Target, a DUF559 domain-containing protein from Alphaproteobacteria: MVEKRLTGTARKLRGDPTEAEKMLWTRLRAGQIDGFKFVRQFPIGAHVADFACRGARLVIELDGGQHASSDSDAPRTALIEAHGYRVIRFWNHDVLANMDGVLESIRAELMLARNRGPLLP

Starting nanobody (VHH): EVQLVESGGGLVQPGGSLTLSCAASGFTFSEEVMAWYRQAPGKKRELVAGINAGGSTEYMDSVKGRFTISRDNAKNSVYLQMNSLRAEDTAVYYCATVERSGGFVKMVWGQGTLVTVSS

Modelled complex:
């Protein structure tokens, strides 16, 4: 049947979580953003963050939209913040459709992290 | 809804000075990072300067020592003092911040203000 293969564009439009994580990683890896080193699947407390930059104490999490206003995100954020990390989140569809805007947000957070005082209370 | 309104752009000779202003509303200004970006014709938009909630600043290399970002939390305003202006500083300058909703973030831009440095 003609409809067996989905195009890359169709997968992007559906907000495939694996595709969004892969796309963002291609832009974060190898210090591409001002030399900041990111890792994937970063353990922090009882959770595993999608991406983290330890030097900037920044965690990035991607979401497919199923928890847009979920109260369950607040405890996870509080735990990550208790470890001295800021948490920012992006929708998978924004990563796929507006990578430039996502990267601009990330870069702003990274640049200002260099001048922060102690991040831990 | 976040609103950012830039002003202060204009025509200036090389070596001159300008002060850009950005009035902000629709969010807790004192808790957010504020930044100035610029876009010259035919080029990608680039970060010029940023200032965090604690007042710490960062600058792109080519403007360091010439430009100063500052904020006034009482007036919900951020400023860019531009000194020793060069032709290469010609661009539309945008005030920007990160809008947050349910922990999700995206960049928000003002309308921009044009700075032209020409002899």
């Amino acid at each position: 049947m003609v409809e067996k293969r989905l195009t890359g564009t169709a997968r992007k439009l559906r907000g495939d979580p694996t595709e969004a994580e892969k796309m963002l990683w291609t832009r974060l890896r190898a210090g591409q953003i001002d030399g900041f080193k990111f890792v994937r699947q970063f353990p922090i407390g009882a959770h595993v963050a999608d991406f983290a930059c330890r030097g900037a104490r920044l965690v990035i999490e991607l979401d497919g939209g199923q928890h847009a206003s979920s109260d369950s995100d607040a405890p996870r954020t509080a735990l990550i913040e208790a470890h001295g990390y800021r948490v920012i989140r992006f929708w998978n569809h924004d990563v796929l459709a507006n990578m430039d805007g996502v990267l601009e947000s990330i870069r702003a957070e990274l640049m200002l992290a260099r001048n922060r005082g102690p991040l831990l209370p | 809804e976040v609103q950012l309104v830039e002003s202060g752009g204009g025509l200036v000779q090389p070596g001159g000075s300008l002060t850009l202003s950005c009035a902000a509303s629709g969010f807790t200004f004192s808790e957010e990072v504020m930044a100035w970006y610029r876009q010259a014709p035919g080029k990608k938009r680039e970060l010029v300067a940023g200032i965090n909630a604690g007042g710490s600043t960062e600058y792109m290399d080519s403007v360091k020592g010439r430009f100063t970002i500052s904020r006034d939390n009482a007036k919900n305003s951020v400023y860019l003092q531009m000194n020793s202006l060069r032709a290469e500083d010609t661009a539309v300058y945008y005030c920007a911040t990160v809008e947050r909703s349910g922990g999700f973030v995206k960049m928000v831009w003002g309308q921009g203000t044009l700075v032209t440095v020409s002899s």

The site joins a target strand, around R89, to a helix running through E104 to N115. The binder's CDR3 pairs backbone to backbone with the strand, while residues from all three CDRs and the framework meet the helix. Numbering is sequential along each chain and follows no antibody scheme. All structures and binding outcomes here are computed, not measured.

## Round 1: tryptophan at 50

Swapping G to W at position 50 makes predicted binding much weaker. G50, in CDR2, only grazes target L112, and the variant yields no reliable model of the complex. The rigid indole is probably too bulky for this spot.

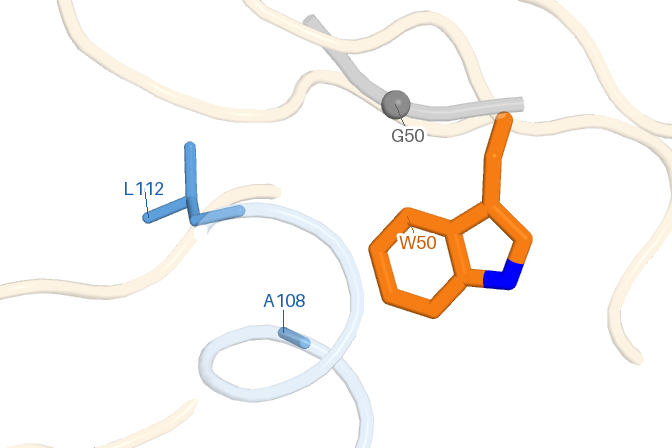
G to W at position 50 near target A108 and L112, with the old residue gray, the new one orange and the target's residues blue. In every panel, a dashed line is a polar contact in that particular model; some don't hold up in repeat predictions, and the text doesn't count them.

## Round 2: glutamate at 50

With G to E at position 50, predicted binding is essentially unchanged. E50 rests against target M111, so a flexible side chain apparently fits, though to no benefit. The starting sequence remains the working design.

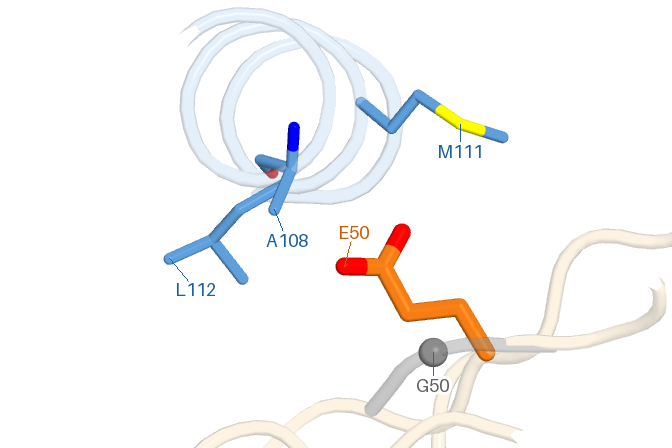
G to E at position 50, with target A108, M111 and L112.

## Round 3: positions 56 and 58

Together, S to T at position 56 and E to K at position 58 improve predicted binding, and both enter the working design. E58 lay against target M111; K58 forms a salt bridge with target D34, despite the positive R107 nearby. T56 loses the hydrogen bond S56 made to the backbone of target N115.

The binder also shifts, bringing V33 against target A108 and M111 and letting N52 hydrogen-bond to the M111 backbone. The salt bridge and new seating plausibly explain the gain, but neither swap is tested alone.

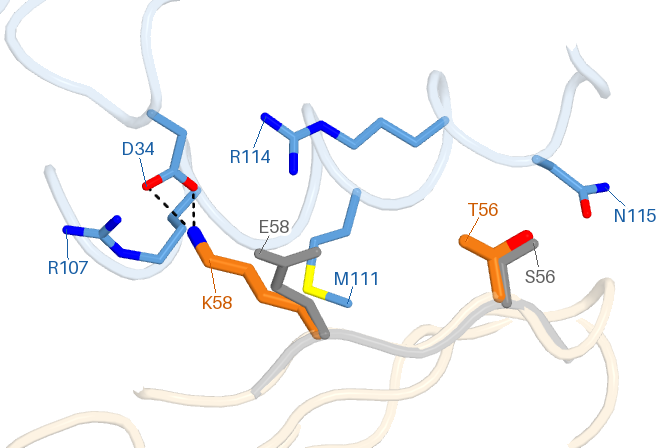
S to T at position 56 and E to K at position 58 near target D34, M111 and N115, with the old binder overlaid on the new pose.

## Round 4: aspartate at 52

The calculation strongly disfavors N to D at position 52. N52 donates a hydrogen bond to the backbone of target M111 and leans on N115, whereas D52 only brushes N115 and R116. Binder V33 also loses target A108 and M111. Aspartate has a similar shape but cannot donate that bond, a likely cause of the loss.

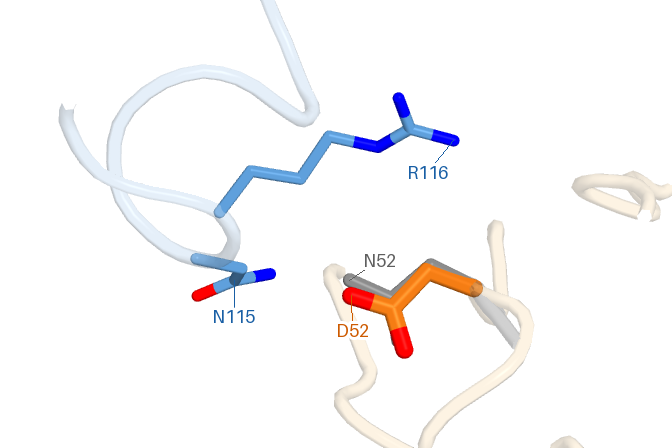
N to D at position 52 beside target N115 and R116, with the old binder overlaid on the new pose.

## Round 5: positions 58 and 107

Combining K to R at position 58 with M to H at position 107 is predicted to destabilize the complex greatly. R58 gives up the salt bridge to target D34 and lies against target R114, a like charge. H107, in CDR3, keeps its backbone hydrogen bond to target S105 but stops packing there. Binder Y37 also loses its hydrogen bond to target E104. Either swap could be responsible.

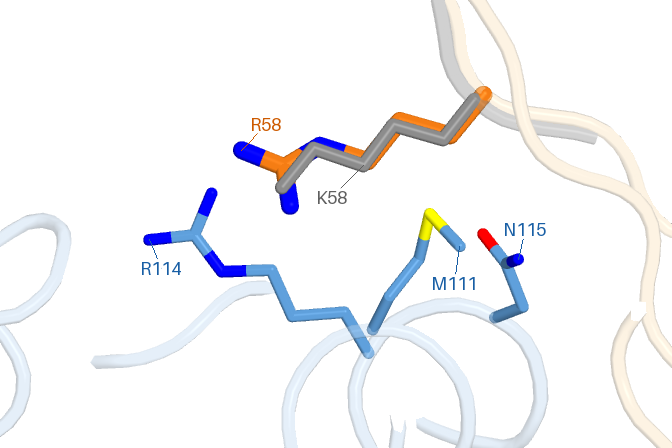
K to R at position 58 near target M111, R114 and N115, with the old binder overlaid on the new pose.

## Round 6: threonine at 107

Predicted binding is sharply reduced by M to T at position 107. Methionine lies across target E104 and S105. Threonine still meets E104 and adds hydrogen bonds to target G101 and S105, yet these polar contacts seem a poor substitute for a long nonpolar side chain covering the helix.

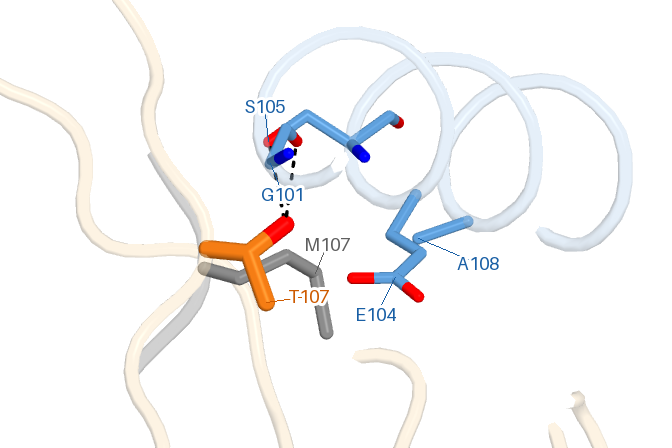
M to T at position 107, with target G101, E104, S105 and A108.

## Round 7: arginine at 107

M to R at position 107 is far inferior by the score. Arginine only skims the target helix, losing methionine's packing and the backbone hydrogen bond to target S105. Length is apparently not enough when the side chain ends in a charge. M107 stays.

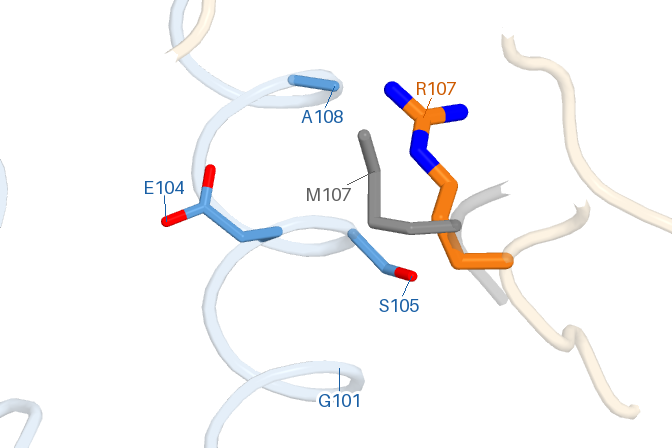
M to R at position 107, with target G101, E104, S105 and A108.

## Round 8: positions 50 and 100

G to A at position 50 plus R to S at position 100 leaves predicted binding much weaker, with no dependable placement of the binder. R100, in CDR3, forms a salt bridge with target E109 that serine cannot make. The tolerance of glutamate at 50 makes that loss the likelier cause, but the pair does not isolate it.

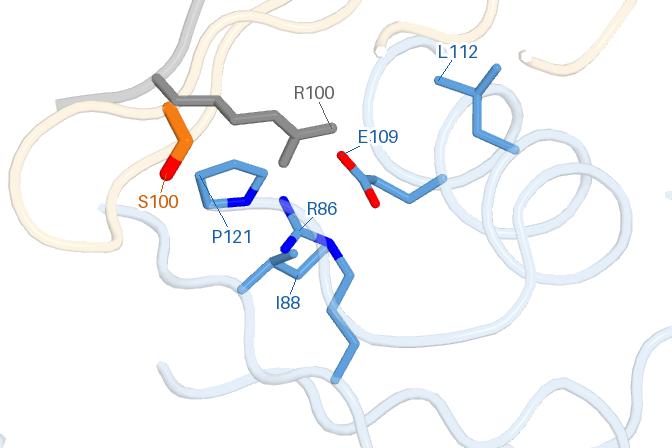
R to S at position 100, with target R86, I88, E109 and L112.

## Round 9: histidine at 103

G to H at position 103 gives stronger predicted binding and joins the working design. Glycine offers only a backbone hydrogen bond to the backbone of target R89. Histidine keeps it, settles against target T77, V87 and R89, and hydrogen-bonds to E81. The ring seems to fill unused space without disturbing the strand pairing.

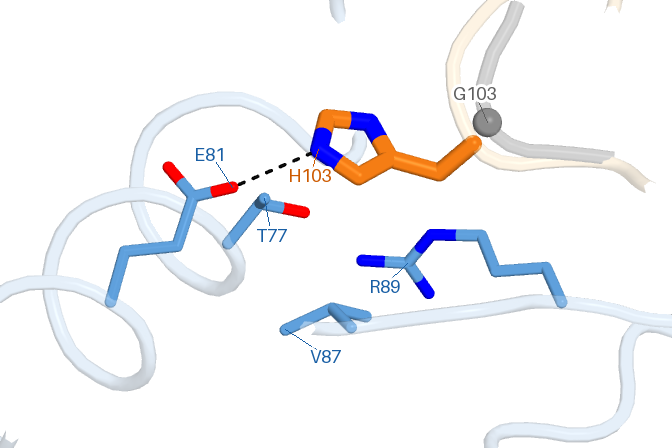
G to H at position 103, with target T77, E81, V87 and R89.

## Round 10: glycine at 104

The swap of F to G at position 104 reduces predicted binding. The phenyl ring nestles among target D63, R89, F90 and W91. Without it, the binder adopts a different pose in which G104 scarcely reaches target R86, suggesting that the ring helps hold CDR3 in place.

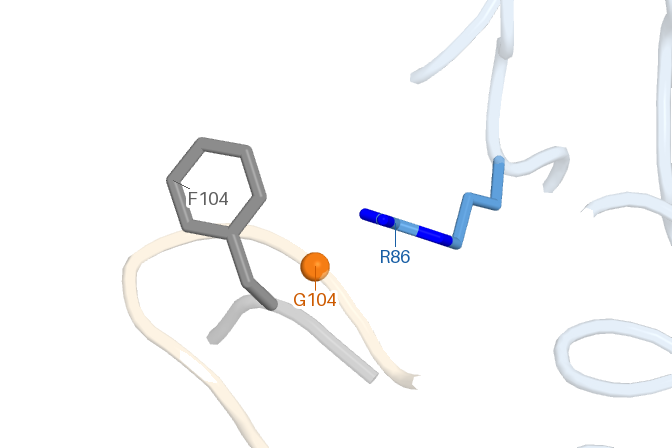
F to G at position 104 near target R86, with the old binder overlaid on the new pose.

## Round 11: glycine at 106

K to G at position 106 is neutral by the score. Both residues make only glancing contact with target S105, so this side chain appears to contribute little. The working design keeps K106.

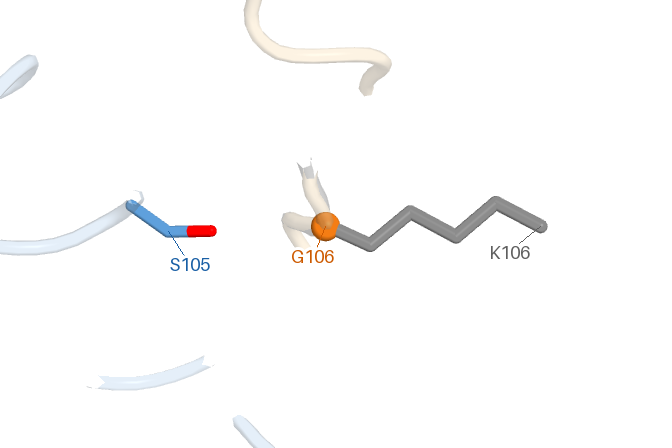
K to G at position 106 beside target S105.

## Round 12: positions 52 and 105

N to R at position 52, paired with V to E at position 105, is heavily disfavored by the calculation. No trustworthy pose emerges, so only the old contacts offer clues. V105 sits on target I88 and F90, a hydrophobic patch where burying a carboxylate should be costly. Arginine may also be too long to reproduce N52's bond to the backbone of target M111.

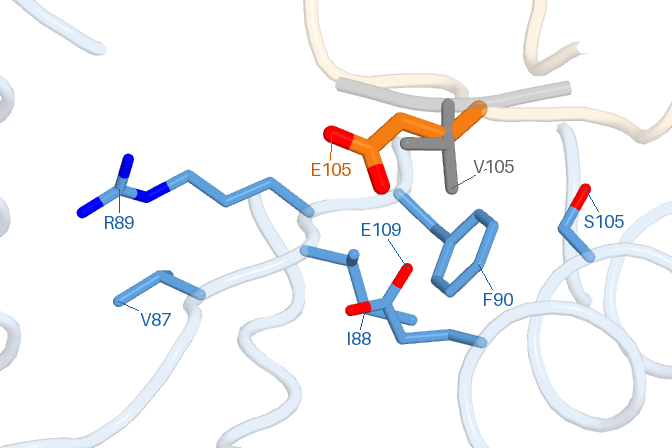
V to E at position 105, with target I88, R89, F90 and E109.

## Round 13: proline at 53

A to P at position 53 is predicted to stabilize the complex and is carried forward. Alanine hardly meets target L112, while proline presses on both L112 and N115. The backbone of binder G54 also gains a hydrogen bond to target N115. The ring adds nonpolar contact and may stiffen CDR2 in a suitable shape.

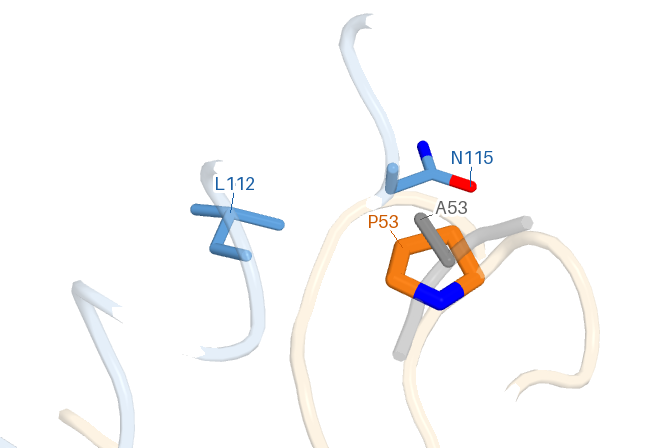
A to P at position 53, with target L112 and N115.

## Round 14: positions 32 and 53

With E to M at position 32 and P to A at position 53, predicted binding is greatly reduced. Alanine loses proline's contacts with target L112 and N115, which probably accounts for some of the drop. Neither residue at 32, in CDR1, touches the target consistently, so the contacts do not explain why this loss exceeds the previous round's gain.

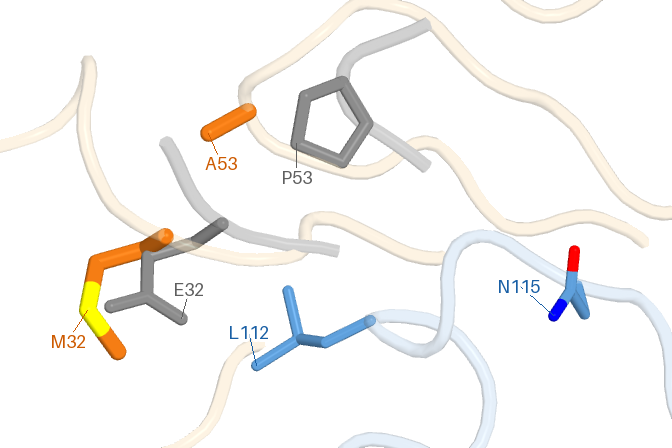
E to M at position 32 and P to A at position 53, with target L112 and N115.

## Round 15: aspartate at 103

H to D at position 103 leaves predicted binding about level. Aspartate keeps the backbone pairing and trades histidine's contacts with target E81 and V87 for a hydrogen bond to T77 and a salt bridge with R89. These alternatives appear similar in value, and H103 stays.

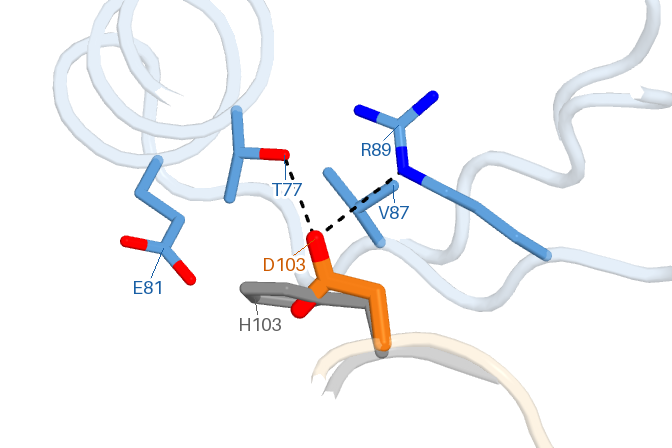
H to D at position 103, with target T77, E81, V87 and R89.

## Round 16: positions 58 and 105

K to H at position 58 with V to I at position 105 is neither favored nor disfavored by the calculation. H58 stays against target M111 but lacks the D34 salt bridge. I105 keeps valine's contacts and extends to target S105 and E109. A loss and a gain may cancel, or both may be negligible. Neither swap is kept.

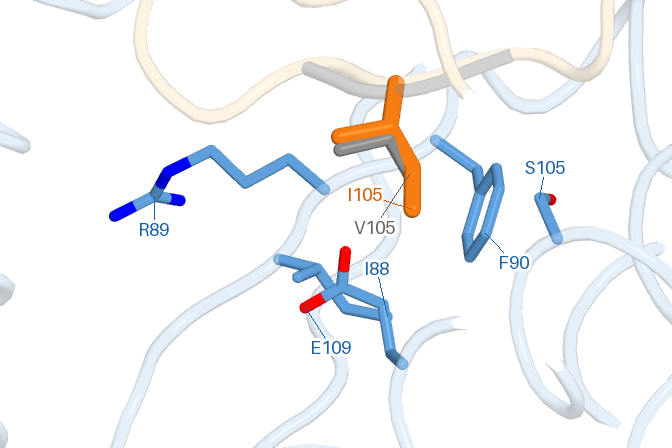
V to I at position 105, with target I88, F90, S105 and E109.

## Round 17: positions 52 and 104

N to Q at position 52 and F to V at position 104 together weaken predicted binding. Q52 preserves the bond to the backbone of target M111, packing there instead of on N115. V104 retains only target W91 from the ring's partners. The smaller footprint at 104 is a plausible cause, though glutamine may contribute.

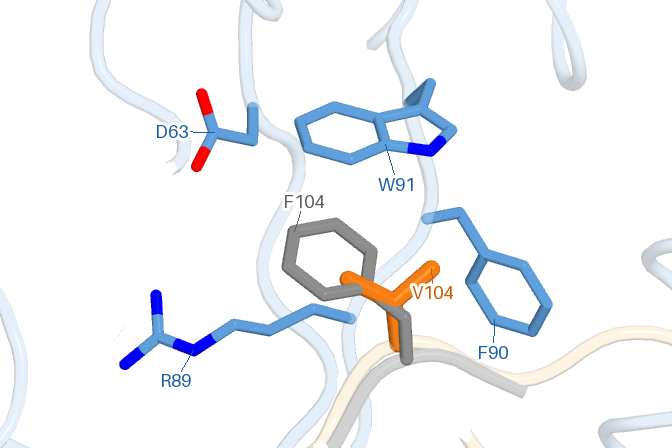
F to V at position 104, with target D63, R89, F90 and W91.

## The resulting design

The best design overall is the one from round 13, with far stronger predicted binding than the start and a confidently modelled interface. It carries A to P at position 53, S to T at position 56, E to K at position 58 and G to H at position 103.

Final sequence: EVQLVESGGGLVQPGGSLTLSCAASGFTFSEEVMAWYRQAPGKKRELVAGINPGGTTKYMDSVKGRFTISRDNAKNSVYLQMNSLRAEDTAVYYCATVERSGHFVKMVWGQGTLVTVSS

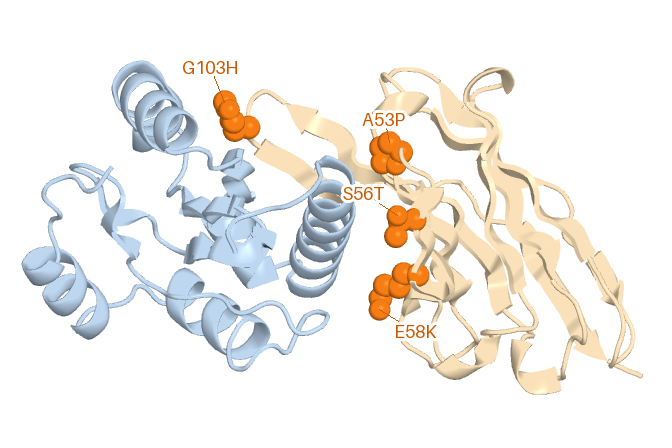
The whole final complex, with the target pale blue, the binder pale orange and side chains that differ from the start as orange spheres.

## What this target wants

Along the target strand, the predictions favor a CDR3 that pairs with the R89 backbone and supplies an aromatic ring at 104 and a branched hydrophobic residue at 105. At binder position 103 they prefer a side chain that engages the polar surroundings, with histidine and aspartate about equal.

Along the helix, they favor methionine at 107 over target E104 and S105, and proline at 53 against target L112 and N115. Binder position 52 is best served by a hydrogen-bond donor for the backbone of target M111, with V33 covering the nonpolar surface nearby. Binder K58 and R100 complement target D34 and E109, although the evidence for each comes only from paired swaps.

The calculation disfavors tryptophan at 50, aspartate at 52, glycine at 104, and threonine or arginine at 107. A charge at 105 is also suspect. Extra hydrogen bonds are not expected to help when they come at the cost of methionine's nonpolar packing.